Client: My target is a bacterial Arc-like DNA binding domain-containing protein: MAKKESSTKSFVLRVDAETMDAIEKWAADEFRSTNGQLQWIIAEALKKSGRIKKSRNPKPEQEEEEENT

The starting antibody Fv is: VH: QVQLVQSGAEVKKPGSSVKVSCKASGGTFKLYPVSWVRQAPGQGLEYLGYIEFVEGKANYNEKFKGRVTITADKSTSTAYMELSSLRSEDTAVYYCARDQPPSPLSPESSFVWGQGTMVTVSS VL: DVVMTQSPLSLPVTLGQPASISCRSSQSLSPEDAYRSINWFQQRPGQSPRRLIYKLSNRDSGVPDRFSGSGSGTDFTLKISRVEAEDVGVYYCMQSLNRLMTFGQGTKLEIK

Structure prediction before any mutation:
């Protein structure tokens, strides 16, 4: 709800409770919110799968994730 | 090769405030929370709190709640720690740190510390 | 809050000999909690700290295999199988349960 619409998009993910509990515990271990942990998991999976180029970074001082149109 | 670079040393009077910055370079800033830890001269490490950037939420060691404020500026990849109502006991080196333990998706591990910021509180 | 108590606070060691540092928690940790939360750090003179061990017994990247961590319940140990000159410094245990880092007081390792 408090997301910045110009820089992010959202989707509702539904998983069983046991899976969500595991993710929440993992987030606590990593000093992250649940959303932060899921974003990290997704980013790592995309990098490992080759769907995000590892060595090429966008401009680090900007909100480079907004829509990439 | 993430680096955390902190602002310079500060000398403060009792009762004032100090704000230390911690700029991250070489990596994805918003995916990794930043913790703050201090070390008084000749003493051990003491945790202050952390901030995570996705929700913009900070969490504090209860000992410092009410005196410490941790914030971030995503546009500059910088975290800040502000300590108010300074006392001589607050004289310490203040560190920011960032942790990435390994996981099945990311087997490399890293725990990166800033260089430290000496804050001296004296009359 | 969990309090972490280290012993010894000062540890003189002869080069090439083993060293052992103990850390005791004020509350018994389940195996899962110990695994998730127990860390060891090294701080060489004049430097920022460096993580040696995470998740109870796993060496961080670039940490020599002469360092090992173990323990259960309330008792946790960092061992150095053969102390080298660069091992001089202060060693801290840390637990990180419940979004809170709690450090032991430190053990100063010195070469005799």

Where does it sit?

Consultant: Numbering each chain sequentially, VH and VL meet around target Phe31, in a loop with Arg32 and Ser33. VH also covers the target helix bearing Gln39, Trp40 and Glu44, while VL forms salt bridges with target Lys25 and Asp29. All structures and substitution effects here are computed, not measured.

Client: Suppose VH glutamate 55 goes to glutamine and VH proline 107 to isoleucine. Glu55 touches target Ser33 and hydrogen-bonds to Asn35; Pro107 has no stable contact. What happens to binding?

Consultant: Predicted binding decreases. The mutant has no reliable placement, so its contacts cannot explain why.

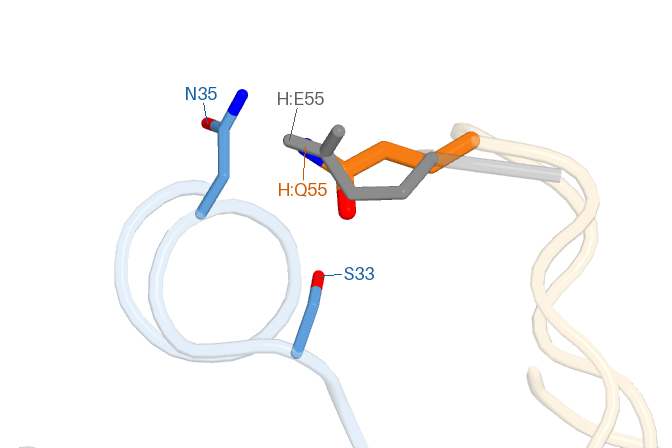
VH glutamate 55 to glutamine, overlaid on the earlier pose, with the old side chain gray, the new orange, and target Ser33 and Asn35 blue. Here and below, any dashes link polar atoms that lie close in one sampled model; the text follows the consensus of the predictions, so the two can differ.

Client: What is the net effect of VH leucine 31 to tryptophan with VH glutamate 52 to arginine? Leu31 meets target Arg32, Gln39 and Trp40; Glu52 touches Arg32 and hydrogen-bonds to Ser33.

Consultant: A net loss in predicted binding. The new contacts are uncertain, but a positive charge beside target Arg32 may be repelled.

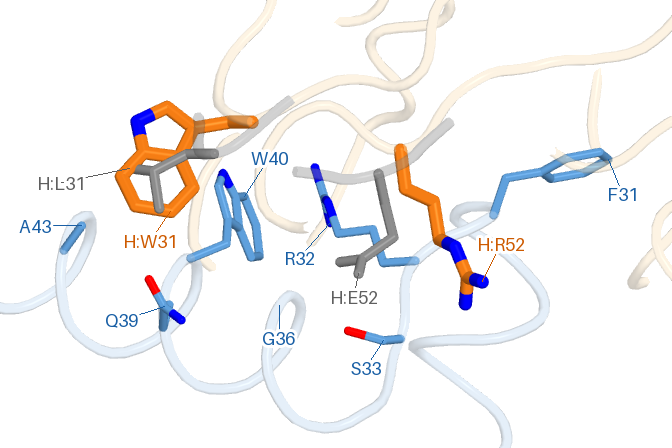
VH leucine 31 to tryptophan and glutamate 52 to arginine, near target Arg32, Ser33 and Trp40.

Client: What affinity change is expected from VH glutamate 55 to histidine with VH leucine 105 to glutamine? Glu55 contacts target Ser33 and Asn35, while Leu105 grazes Ile41, Glu44 and Lys48.

Consultant: A predicted decrease, without a dependable structure. Both mutants replacing Glu55 fall behind, hinting that its carboxylate suits target Asn35.

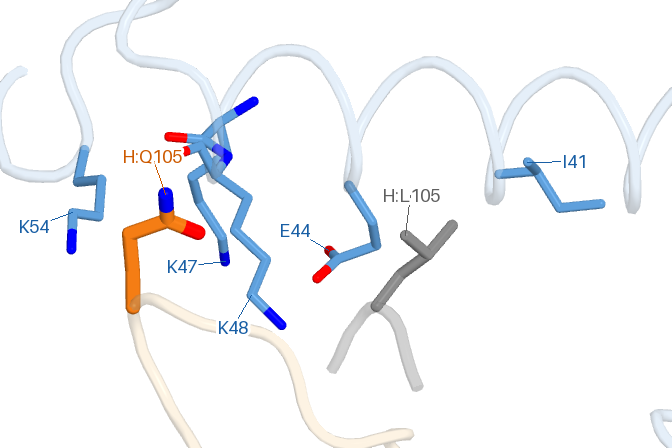
VH leucine 105 to glutamine, overlaid near target Ile41, Glu44 and Lys48.

Client: VH Pro33 rests against target Phe31 and Arg32, and VL Met101 against Phe31. What happens with proline 33 to phenylalanine and methionine 101 to tyrosine?

Consultant: Modelled binding drops sharply. No clear pose emerges, though two added rings could crowd target Phe31.

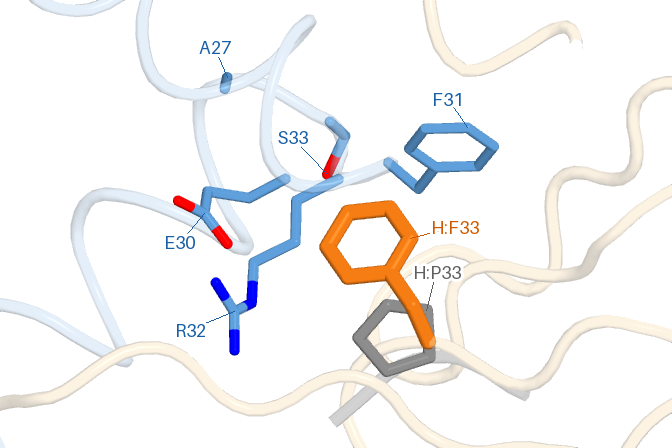
VH proline 33 to phenylalanine, overlaid near target Phe31 and Arg32.

Client: And the net effect of VH proline 33 to methionine, beside target Phe31, with VH leucine 105 to histidine, at the edge of the target helix?

Consultant: A large computed loss, with the placement unresolved. Even a flexible side chain may be too long to replace compact Pro33, although the histidine could share the blame.

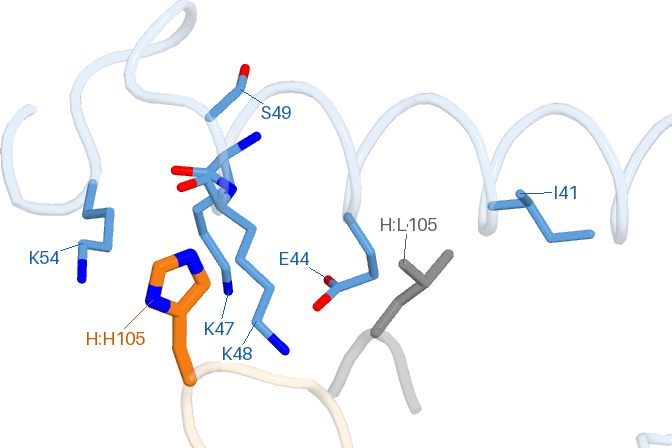
VH leucine 105 to histidine, overlaid near target Ile41, Glu44 and Lys48.

Client: How should affinity change with VH lysine 30 to arginine and VH proline 33 to tyrosine? Of the two, only Pro33 consistently touches the target, at Phe31 and Arg32.

Consultant: A steep decrease is predicted, with no trustworthy contacts. Since the lysine substitution is conservative, bulk at VH position 33 is the likelier cause.

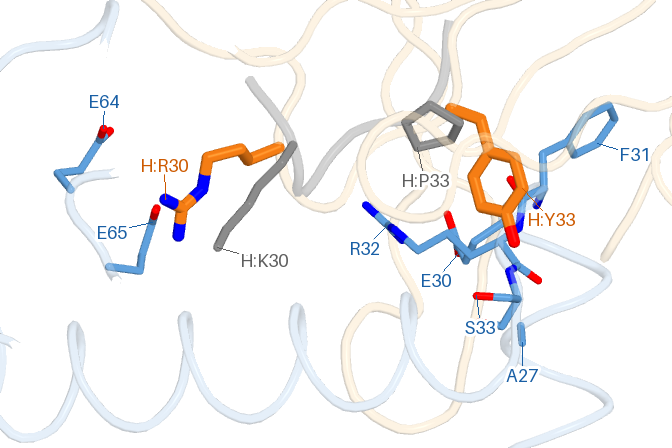
VH proline 33 to tyrosine and lysine 30 to arginine, overlaid with target Phe31, Arg32, Glu64 and Glu65.

Client: Say VH lysine 30, with no regular partner, goes to tyrosine, and VL arginine 99 to leucine. Arg99 touches target Ala28 and hydrogen-bonds to the Arg32 backbone. What does binding do?

Consultant: Predicted binding stays about level, so the start remains the best design so far. Leu99 meets target Phe31, and Tyr30 brushes Gln39. Elsewhere, VH Pro101, VH Leu105 and VL Glu32 pick up target Trp40, Lys48 and Lys25 respectively, perhaps offsetting the lost hydrogen bond.

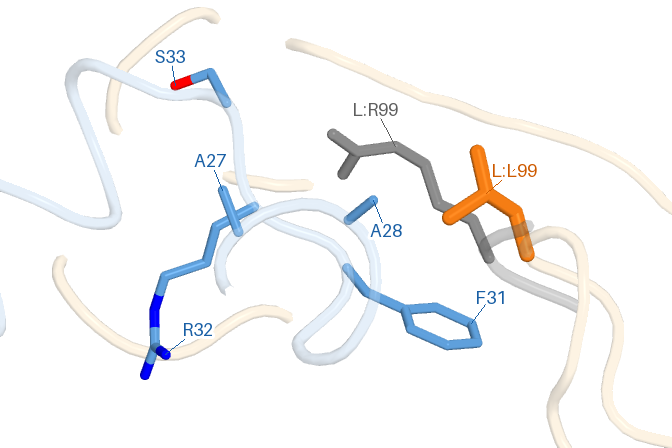
VL arginine 99 to leucine, near target Ala28, Phe31 and Arg32.

Client: What is the net effect of VH proline 104 to alanine with VL methionine 101 to tryptophan? Pro104 skims target Lys48, and Met101 lies against Phe31.

Consultant: A net gain in predicted binding, making this the best design so far. Trp101 keeps the contact with target Phe31, plausibly offering it a broader aromatic face. Ala104 lies against target Lys47 and Lys48, VH Leu105 settles onto Trp40 and Ala43, and both make backbone hydrogen bonds to Glu44. Either substitution could be responsible.

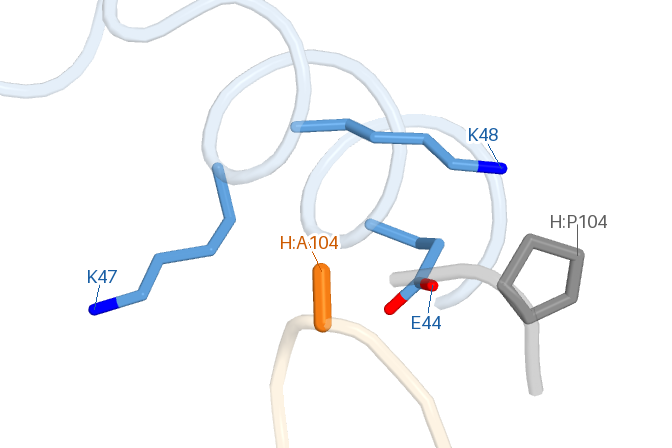
VH proline 104 to alanine, with the old binder overlaid on the new pose, near target Glu44, Lys47 and Lys48.

Client: From that design, what affinity change follows VH valine 54 to histidine and VH serine 103 to leucine? Val54 touches target Asn35, Gly36 and Gln39; Ser103 touches Trp40 and hydrogen-bonds to Glu44.

Consultant: A large expected decrease. The pose is uncertain, but histidine may not fit where valine approaches the target's glycine, and leucine lacks serine's hydrogen-bonding hydroxyl.

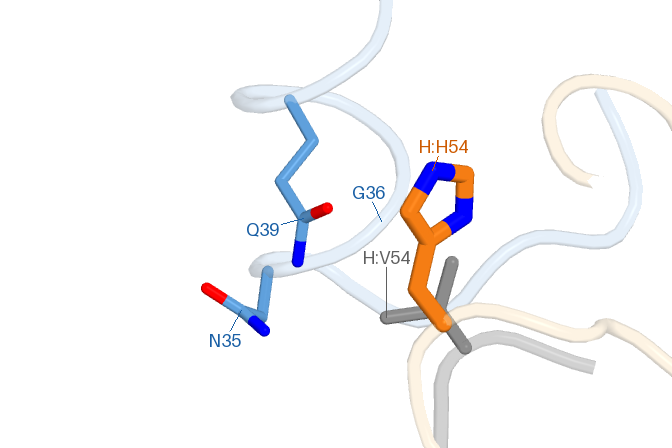
VH valine 54 to histidine, near target Asn35, Gly36 and Gln39.

Client: Take VH proline 101 to lysine and VL leucine 100 to glutamine. Pro101 has no lasting contact, and Leu100 only grazes target Phe31. What happens to binding?

Consultant: Modelled binding increases, and both substitutions join the best design so far. Lys101 forms a salt bridge with target Glu30, while Gln100 remains marginal. That charge pairing probably outweighs the VL backbone hydrogen bonds lost at target Ala28 and Asp29, though neither substitution appears alone.

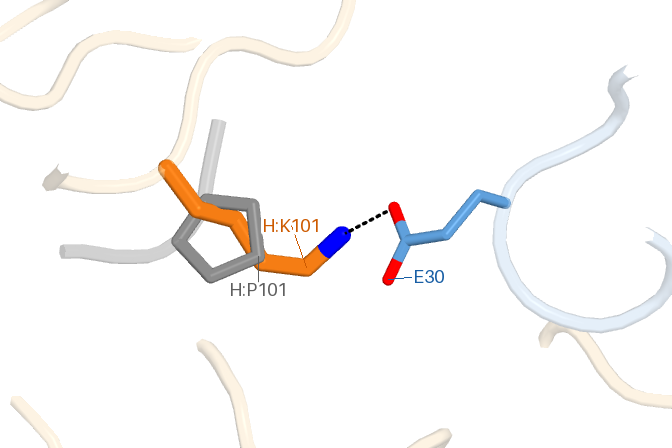
VH proline 101 to lysine, near target Glu30.

Client: What is the net result of VH leucine 31 to phenylalanine with VH alanine 104 to proline? Leu31 contacts target Arg32, Gln39 and Trp40; Ala104 contacts Glu44, Lys47 and Lys48.

Consultant: Essentially no effect on predicted binding, so this mutant is set aside. Phe31 of VH keeps leucine's contacts and adds target Ala43, while Pro104 makes a backbone hydrogen bond to Lys48. The pose shifts, however, and VH Glu52 loses its contact with target Arg32 and its bond to Ser33, so the changes may cancel.

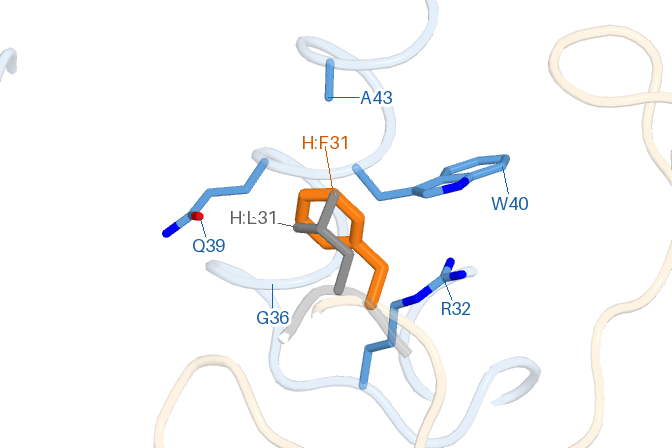
VH leucine 31 to phenylalanine, near target Arg32, Gln39, Trp40 and Ala43.

Client: VH Pro33 now touches just target Phe31, and VH Glu55 still meets Ser33 and Asn35. What is expected of proline 33 to arginine with glutamate 55 to threonine?

Consultant: A large fall in computed affinity, with no credible pose. Every larger residue at VH position 33 accompanies a heavy loss, suggesting limited room, although each comes with another substitution.

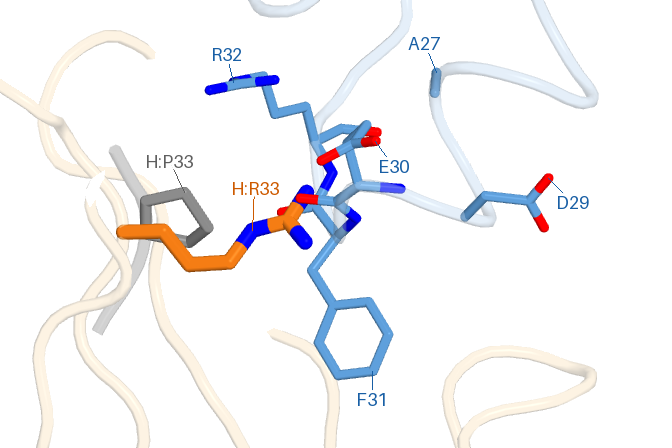
VH proline 33 to arginine, overlaid near target Glu30, Phe31 and Arg32.

Client: What if VH tyrosine 32 and VH tyrosine 50 both go to phenylalanine? Tyr32 lies against target Trp40 and hydrogen-bonds to it; Tyr50 touches Phe31.

Consultant: Predicted binding decreases. Both rings keep their partners, but the hydrogen bond to target Trp40 disappears. That suggests the Tyr32 hydroxyl matters, without excluding a role for the one on Tyr50.

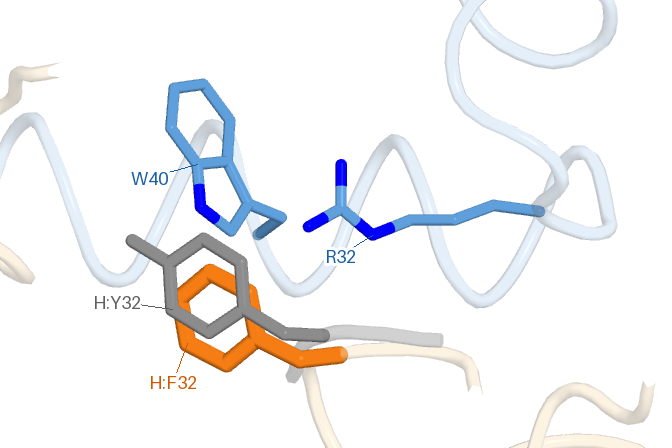
VH tyrosine 32 to phenylalanine, near target Arg32 and Trp40.

Client: What is the net effect of VH tyrosine 32 to tryptophan, at target Trp40, plus VH leucine 105 to histidine? Leu105 now spans target Trp40, Ala43, Glu44 and Lys47.

Consultant: A large loss in modelled binding. In a shifted pose, Trp32 touches target Trp40 and Thr69 without the hydrogen bond, and His105 retains only Lys47. VH Leu31 also loses its contacts, so the new rings seem to disrupt the fit along the helix.

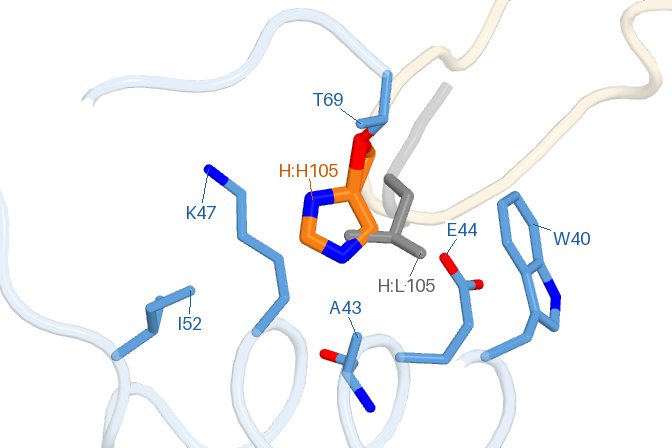
VH leucine 105 to histidine, near target Trp40, Ala43, Glu44 and Lys47.

Client: How should affinity respond to VH tyrosine 32 to serine with VH arginine 98 to lysine? Tyr32 holds target Trp40, whereas Arg98 has no consistent target partner.

Consultant: A decrease is expected. Neither new residue holds a target contact, the pose moves, and VH Leu31 comes off target Gln39 and Trp40. Serine has a hydroxyl but presumably lacks the reach and surface of tyrosine's ring.

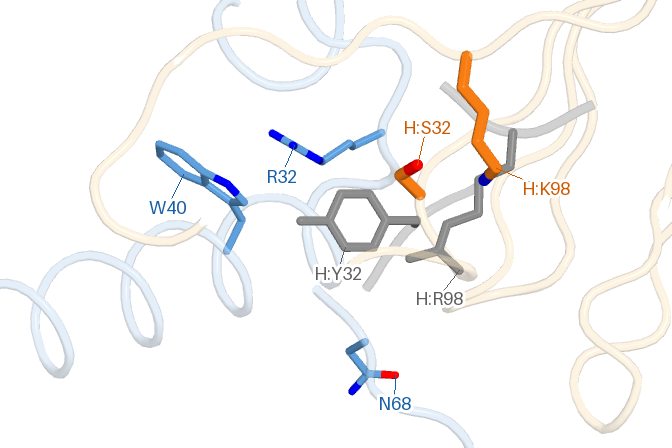
VH tyrosine 32 to serine and arginine 98 to lysine, with target Arg32, Trp40 and Asn68.

Client: Consider VH glycine 56 to aspartate with VH alanine 104 to proline. Gly56 has no stable contact; Ala104 meets target Glu44, Lys47 and Lys48. What happens to binding?

Consultant: Predicted binding increases, and both substitutions are kept. Neither residue steadily touches the target, so direct contacts do not explain it. The pose shifts, letting VH Gln100 hydrogen-bond to target Arg32 and rest on Trp40, while VH Ser103 releases Trp40 and Glu44. The benefit may lie in that repositioning.

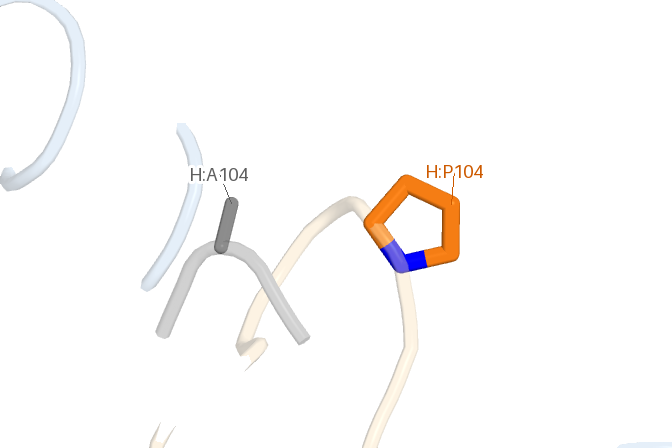
VH alanine 104 to proline, with the old binder overlaid on the new pose and no target residue close enough to draw.

Client: Which design ranks highest overall?

Consultant: That mutant, which is predicted to bind far better than the start: VH: QVQLVQSGAEVKKPGSSVKVSCKASGGTFKLYPVSWVRQAPGQGLEYLGYIEFVEDKANYNEKFKGRVTITADKSTSTAYMELSSLRSEDTAVYYCARDQKPSPLSPESSFVWGQGTMVTVSS VL: DVVMTQSPLSLPVTLGQPASISCRSSQSLSPEDAYRSINWFQQRPGQSPRRLIYKLSNRDSGVPDRFSGSGSGTDFTLKISRVEAEDVGVYYCMQSLNRQWTFGQGTKLEIK

It carries VH glycine 56 to aspartate, VH proline 101 to lysine, VL leucine 100 to glutamine and VL methionine 101 to tryptophan. VH position 104 is proline again, and the interface is modelled with confidence.

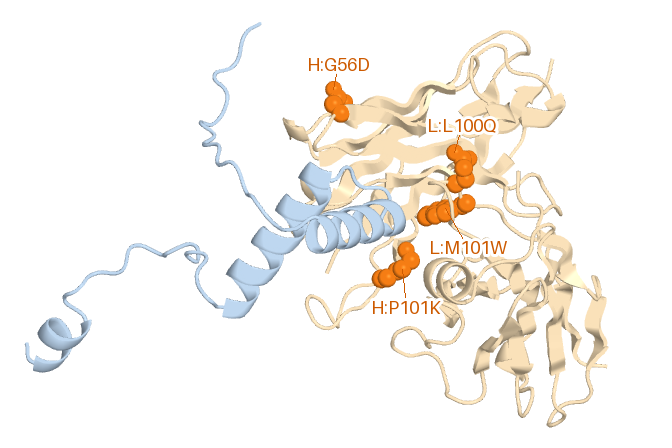
The whole final complex, with the target pale blue, the binder pale orange and side chains differing from the start as orange spheres.

Client: So what does this target want from a binder?

Consultant: The predictions favor a close fit around two target aromatics. Phe31 takes compact VH Pro33 alongside the rings of VH Tyr50 and VL Trp101. Trp40 takes hydrophobic VH Leu31 and Leu105, plus VH Tyr32, apparently for both its ring and its hydroxyl.

Around these, they favor complementary polar groups: VH Lys101 for target Glu30, VL Arg36 for target Asp29, VL Glu32 for target Lys25, and VH Glu52 and Glu55 for target Ser33 and Asn35.

Because the substitutions come in pairs, individual roles remain inferences. Still, the predictions argue against bulk at VH positions 33 and 54, giving up those two VH glutamates, a polar side chain at VH position 105, and replacing VH Tyr32.